The target was a PilZ domain-containing protein from Elstera cyanobacteriorum.

Target sequence: MAFSQRATRRYAGTANTPYNRHDKRYRDPVLRLDIGGRLYDTEDWGLGGFRVAGFRAPFTVGDHIDGIILNDTGSPAGRFTVQLVSTGGADTPARFRFHQLSDAAFELLQGYVLRPQ

Starting nanobody, numbered sequentially along the chain: QVQLVESGGGLVQAGGSLRLSCAASGFTSDDYHIAWYRQAPGKEREWVAAINMKTGTIRYADSVKGRFTISRDNAKNTVYLQMNSLKPEDTAVYYCNVIEKVAPGIWERYWGQGTQVTVSA

Backbone model:
Amino acid sequence: MAFSQRATRRYAGTANTPYNRHDKRYRDPVLRLDIGGRLYDTEDWGLGGFRVAGFRAPFTVGDHIDGIILNDTGSPAGRFTVQLVSTGGADTPARFRFHQLSDAAFELLQGYVLRPQ
Amino acid sequence: QVQLVESGGGLVQAGGSLRLSCAASGFTSDDYHIAWYRQAPGKEREWVAAINMKTGTIRYADSVKGRFTISRDNAKNTVYLQMNSLKPEDTAVYYCNVIEKVAPGIWERYWGQGTQVTVSA
């Protein structure tokens, strides 16, 4: 199934509203991510993006990077693209904003977010 | 360092069977996953099946469910992929892949060199 342009993207943000203004952040469950070929666990995440510690890769702030959410066998569970917002440092996690989420990735994340309270 | 050696590939007629082996060594922890990926000419490498070696959980790609079975021999640190009812579409280089937890929150990924599987019509 192809994404039509940005009008059909499956993330919580919209062009008219700062997505991250009202996003909740989740420390649990920890997501395991393949970002540009390297593996990271999330410090926290929400529908607008995530933070990871120890990010090291030859990317520049603003770059778009392909990624994959992995499940409990380390197998691909959903594809995404992110924009690198901040590289972080030794004591500060790198920050990423989702650019696109595949249907599988969105359904996975939305499932965690929509659990009954 | 983790070393991975795939074997068991070959040429087989459609409808036939093959068993692939992934012999793994050099782990530094007991928390790792072994997976099979495959890559056909001109295509991206795709995930096929995986086993979490710590918990025993097994998962399959939809395209191979019911035809492929992953199993393990813990004494030999070897994982097998039994491939039955093979189709020409299964023709690919099959790769063993490991993801190992090397520290809290830190994982490493390793690849084997691959073994060719060719399924003739």

Nothing here was measured; all structures and outcomes are computed predictions.

The first step paired I34M with G105N, which together were predicted to strengthen binding. Binder position 34, in CDR1, made no steady target contact before or after. In CDR3, G105 had only grazed target D41, whereas N105 formed a backbone-to-backbone hydrogen bond with it and also bonded to target E43. Binder K101 gained a salt bridge to target D41 and binder W107 paired its backbone with target L39, although binder H33 lost contact with target D72 and G74. A better-seated CDR3 is a plausible cause, but neither mutation was tried alone. Both entered the working design.

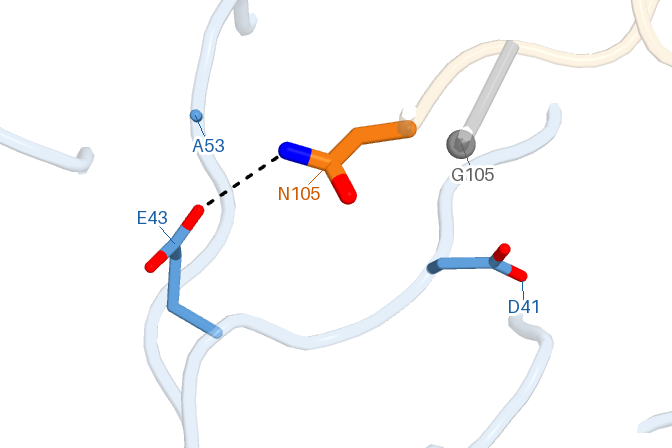
G105N near target D41, E43 and A53, with the old side chain gray, the new one orange and target residues blue. Throughout, dashed lines are the polar contacts of just the one model drawn; the description keeps to bonds found in a majority of the models.

The next step combined T57I and R59Q in CDR2, and the modelled outcome for engagement of the target was a large loss. T57 had rested against target T73, while R59 lay along target N71 and T73 and formed a salt bridge with D72. The variant could not be placed reliably. Losing the charge pair may have been responsible, though the isoleucine could have contributed. Neither mutation was kept.

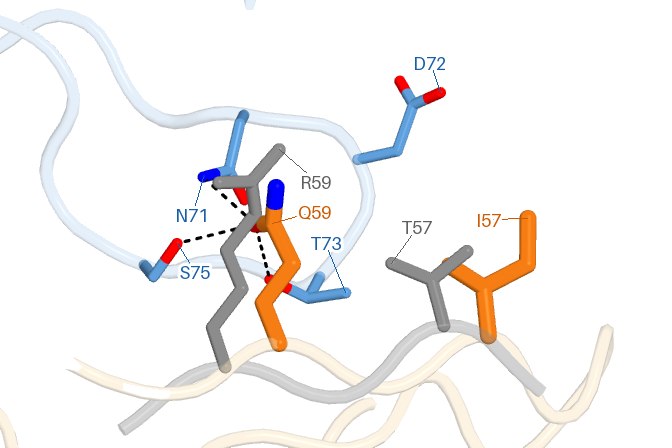
T57I and R59Q with target N71, D72, T73 and S75.

As far as predicted binding went, P104S was beneficial. Proline and serine alike only brushed target D41 from this CDR3 position, but the neighbouring binder N105 gained a hydrogen bond to the backbone of target A53. Proline restricts the backbone, so its removal perhaps let the loop settle. S104 joined the working design.

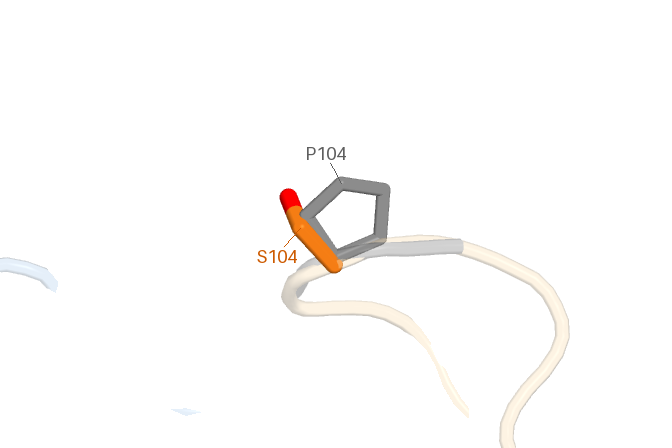
P104S, with no target residue near enough to be drawn.

With A50F and N52H, the binder was expected to bind less avidly. In CDR2, the small A50 had scarcely reached target T73 and S75, and N52 had hydrogen-bonded to the backbone of target D72. F50 pressed against target D72 and T73, while H52 made no lasting contact. The binder shifted, breaking the hydrogen bond from its framework W47 to target S75. Either added bulk or the missing asparagine could explain the loss, and both mutations were dropped.

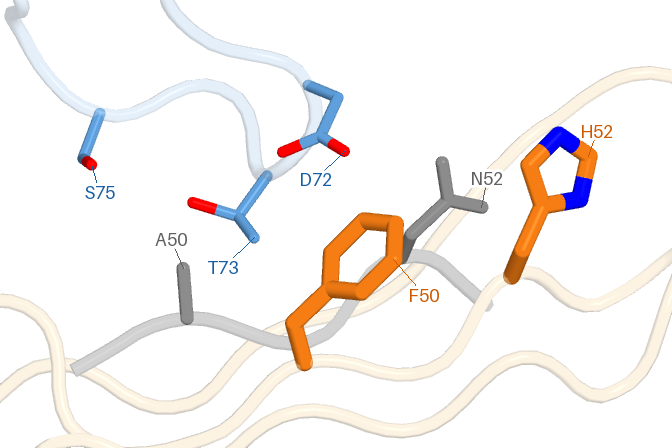
A50F and N52H with target D72, T73 and S75.

With I99Y and W107N in CDR3, the computed hold on the target loosened sharply. I99 had lain against target L39. W107 had covered target R32, L39 and D41, with hydrogen bonds to D41 and the L39 backbone. No dependable complex emerged. Enlarging one side chain and shrinking the other probably disrupted the packing around target L39, but this step could not apportion the damage. The working design stood.

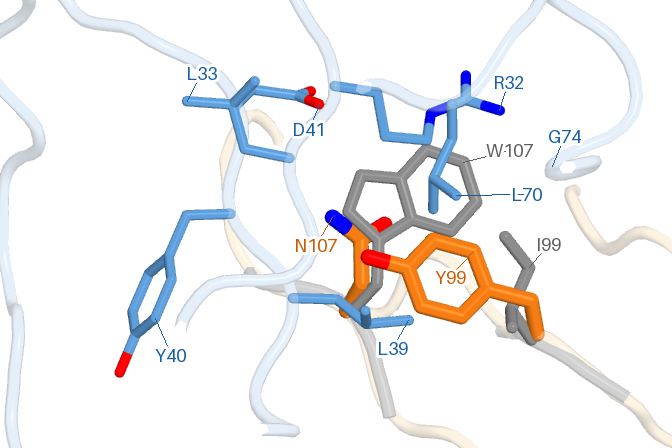
I99Y and W107N laid onto the earlier design's pose, with target R32, L39, Y40, D41, L70 and G74.

With T57N, the modelled association seemed to hold about level. This CDR2 residue exchanged packing against target T73 for a hydrogen bond to target D72, apparently an even trade for a small polar side chain. T57 was retained.

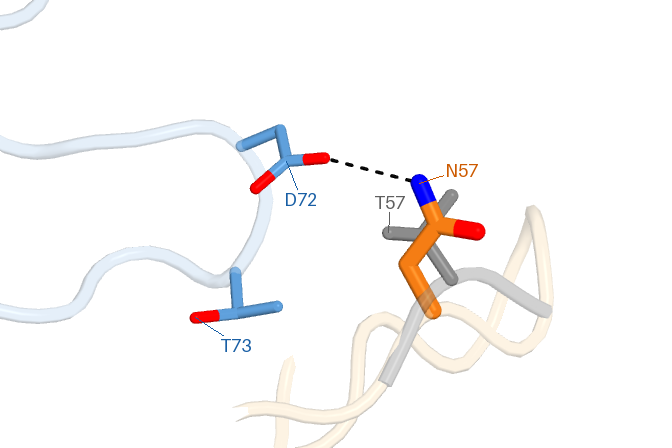
T57N with target D72 and T73.

I99Y alone was predicted to weaken binding greatly. Where the CDR3 isoleucine had made a hydrophobic contact with target L39, tyrosine left the binder without a convincing placement, perhaps because its ring was too large for the space. This mutation was thus sufficient for a loss like that of the earlier pair, and the effect of W107N remained unknown. I99 stayed.

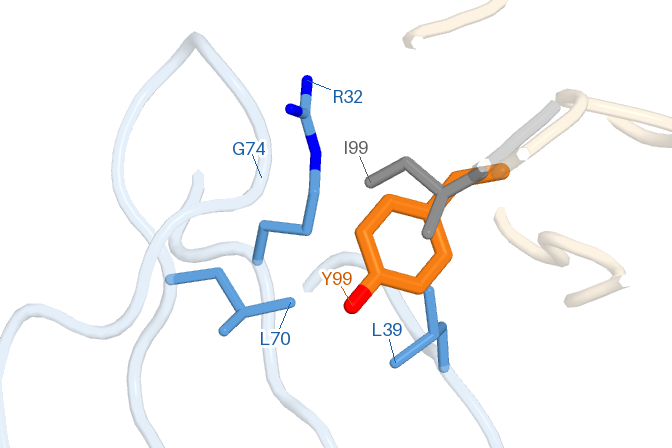
I99Y with target R32, L39, L70 and G74.

The computed outcome of H33E for engagement was a large loss. In CDR1, H33 had hydrogen-bonded to target R32 and packed against both it and T73. Glutamate might seem a natural partner for arginine, yet no reliable binding arrangement was found. One possibility is that its charge was poorly tolerated near target D72 and the backbone carbonyls of that loop. The mutation was discarded.

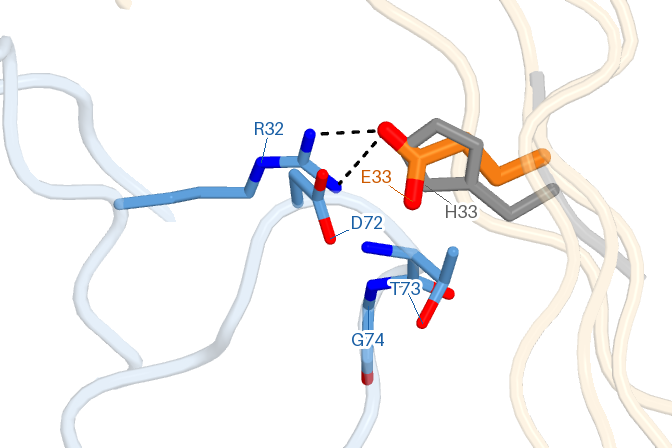
H33E with target R32, D72, T73 and G74.

For predicted binding, A50Y was detrimental. Unlike alanine, the CDR2 tyrosine bonded to the backbone of target D72 and packed against T73. The binder moved, however: its H33 no longer lay against target R32 and T73, and its W47 lost the bond to target S75. The same losses had accompanied F50, suggesting that a ring here made its own contacts by displacing its neighbours. A50 remained.

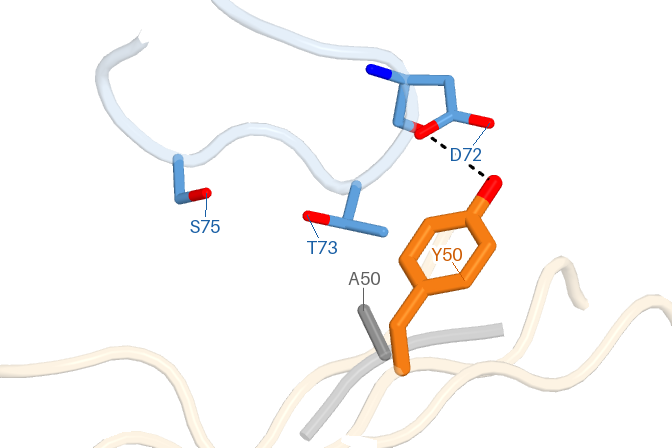
A50Y with target D72, T73 and S75.

With N105Q, the binder was expected to bind far less avidly. Glutamine preserved the CDR3 backbone pairing with target D41 and packed against that residue, but bonded to target E43 in place of the A53 backbone. The extra methylene may have carried the amide past its partner, although so modest a change in contacts hardly explains the size of the loss. N105 was kept.

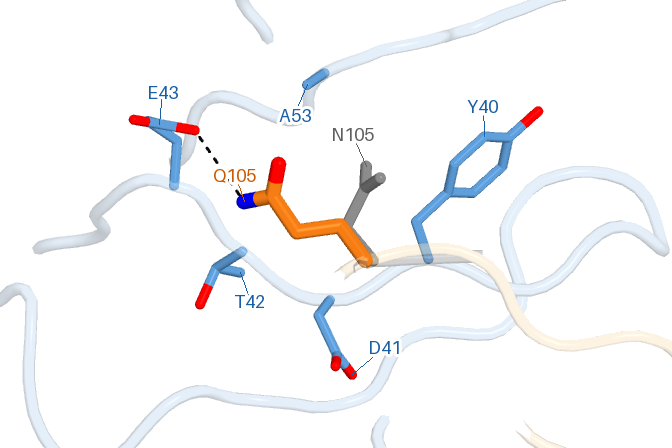
N105Q with target Y40, D41, T42, E43 and A53.

With N105L, the modelled hold loosened greatly. Leucine also kept the backbone pairing with target D41, but its nonpolar side chain could not bond to target A53. Further along CDR3, I106 came away from target Y40 and W107 lost its backbone bond to target L39. Position 105 therefore seemed to help align the loop with the target strand. The working design was unchanged.

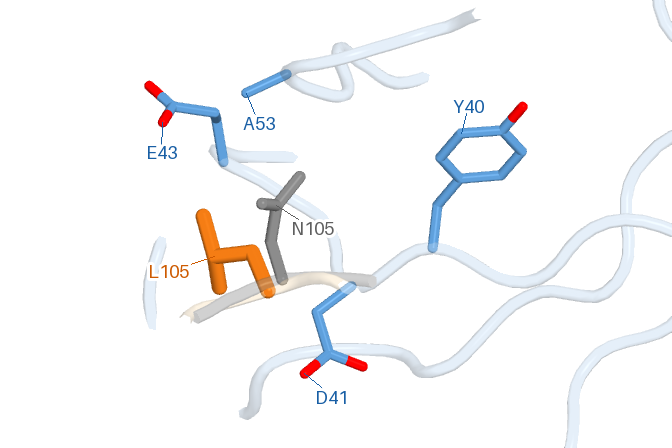
N105L with target Y40, D41, E43 and A53.

With H33N, the predicted association improved. Asparagine kept the CDR1 hydrogen bond to target R32 and the packing against T73. It gave up packing against R32 but added a bond to the backbone of target D72. A compact, neutral amide can both accept and donate hydrogen bonds, which may be why it suited a site where glutamate had fared badly. N33 was carried forward.

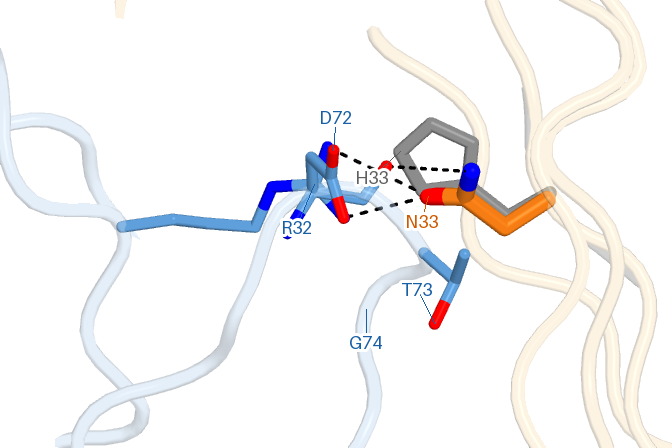
H33N with target R32, D72, T73 and G74.

R109N was predicted to weaken binding severely. This CDR3 arginine had formed a salt bridge with target D34 while leaning on target L39, and without it the binder could not be positioned with confidence. Short, uncharged asparagine could presumably do neither job. R109 stayed.

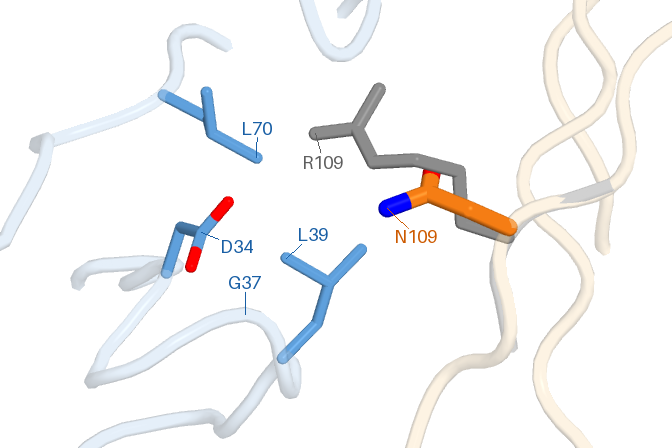
R109N with target D34, G37, L39 and L70.

The modelled outcome of N105H for engagement was a large loss. Histidine only skimmed target D41, forfeiting the bonds that asparagine had made to the D41 and A53 backbones. Binder K101, I106 and N33 also lost their respective contacts with target D41, Y40 and D72. The ring probably fitted poorly in this part of CDR3, and the mutation was set aside.

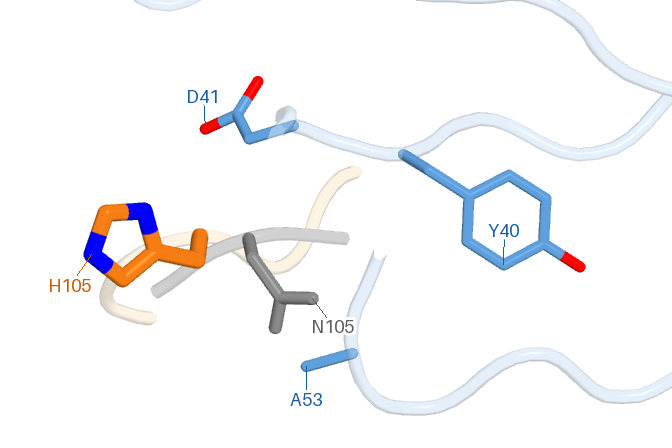
N105H with target Y40, D41 and A53.

As far as computed binding went, T57R was roughly neutral. Arginine kept the CDR2 packing against target T73 and added a salt bridge to target D72, but binder N33 lost its bond to that residue's backbone. The changes may have cancelled, and binder R59 already offered the aspartate a positive partner. T57 remained.

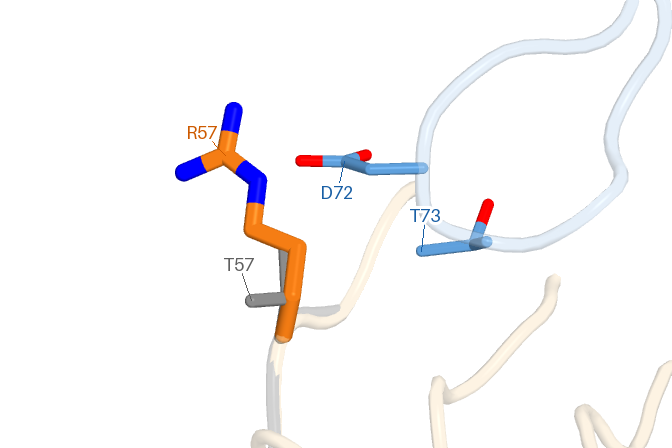
T57R with target D72 and T73.

With I99N, the binder was expected to bind much less avidly. The CDR3 isoleucine had touched target L39 and G74, whereas asparagine reached only L39. Binder N33 switched its hydrogen bond from the backbone of target D72 to that of G74, and binder I106 left target Y40. A polar amide was probably a poor match for the leucine surface, so I99 was retained.

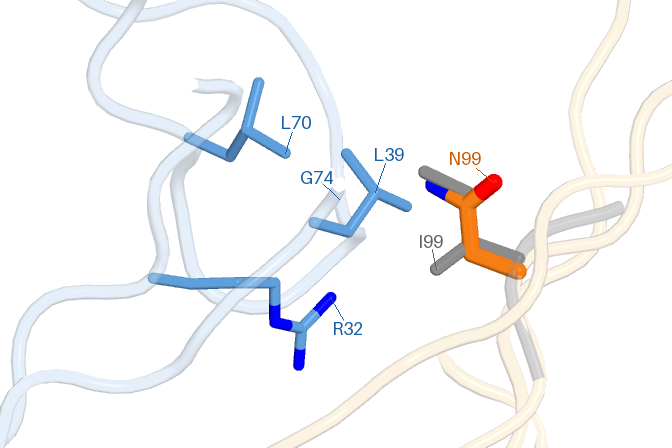
I99N with target R32, L39, L70 and G74.

The best design overall carried H33N, I34M, P104S and G105N. It was predicted to bind far better than the starting nanobody, through a confidently modelled interface.

Final sequence: QVQLVESGGGLVQAGGSLRLSCAASGFTSDDYNMAWYRQAPGKEREWVAAINMKTGTIRYADSVKGRFTISRDNAKNTVYLQMNSLKPEDTAVYYCNVIEKVASNIWERYWGQGTQVTVSA

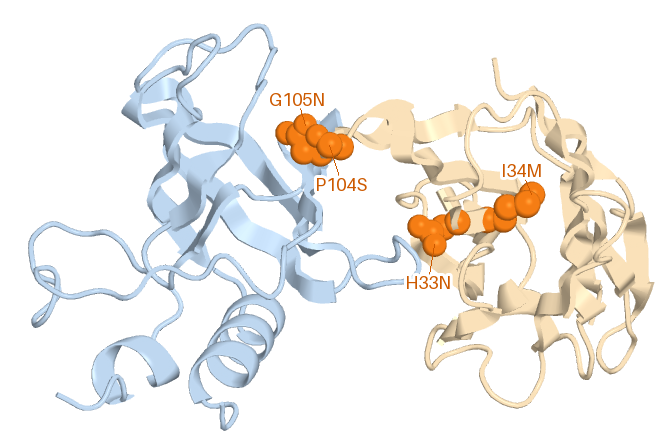
The final complex, with the target pale blue, the binder pale orange and side chains that differ from the start as orange spheres.

The predictions favored a binder whose CDR3 lay along the target strand from L39 to D41. That meant a branched hydrophobic isoleucine at binder position 99, arginine at 109 to meet target D34, and asparagine at 105 to reach the target A53 backbone, with serine preferred to proline at 104. Binder K101, I106 and W107 added charge pairing and packing, though none was changed on its own.

Against the target loop from N71 to P76, the predictions favored a neutral amide at binder position 33 and a small residue at 50. Binder W47, N52 and R59 also held this loop, with their individual contributions untested, while position 57 accepted threonine, asparagine or arginine about equally. The changes to avoid, as modelled, were an acid at 33, an aromatic ring at 50, tyrosine or asparagine at 99, glutamine, leucine or histidine at 105, loss of the arginine at 109, and T57I combined with R59Q.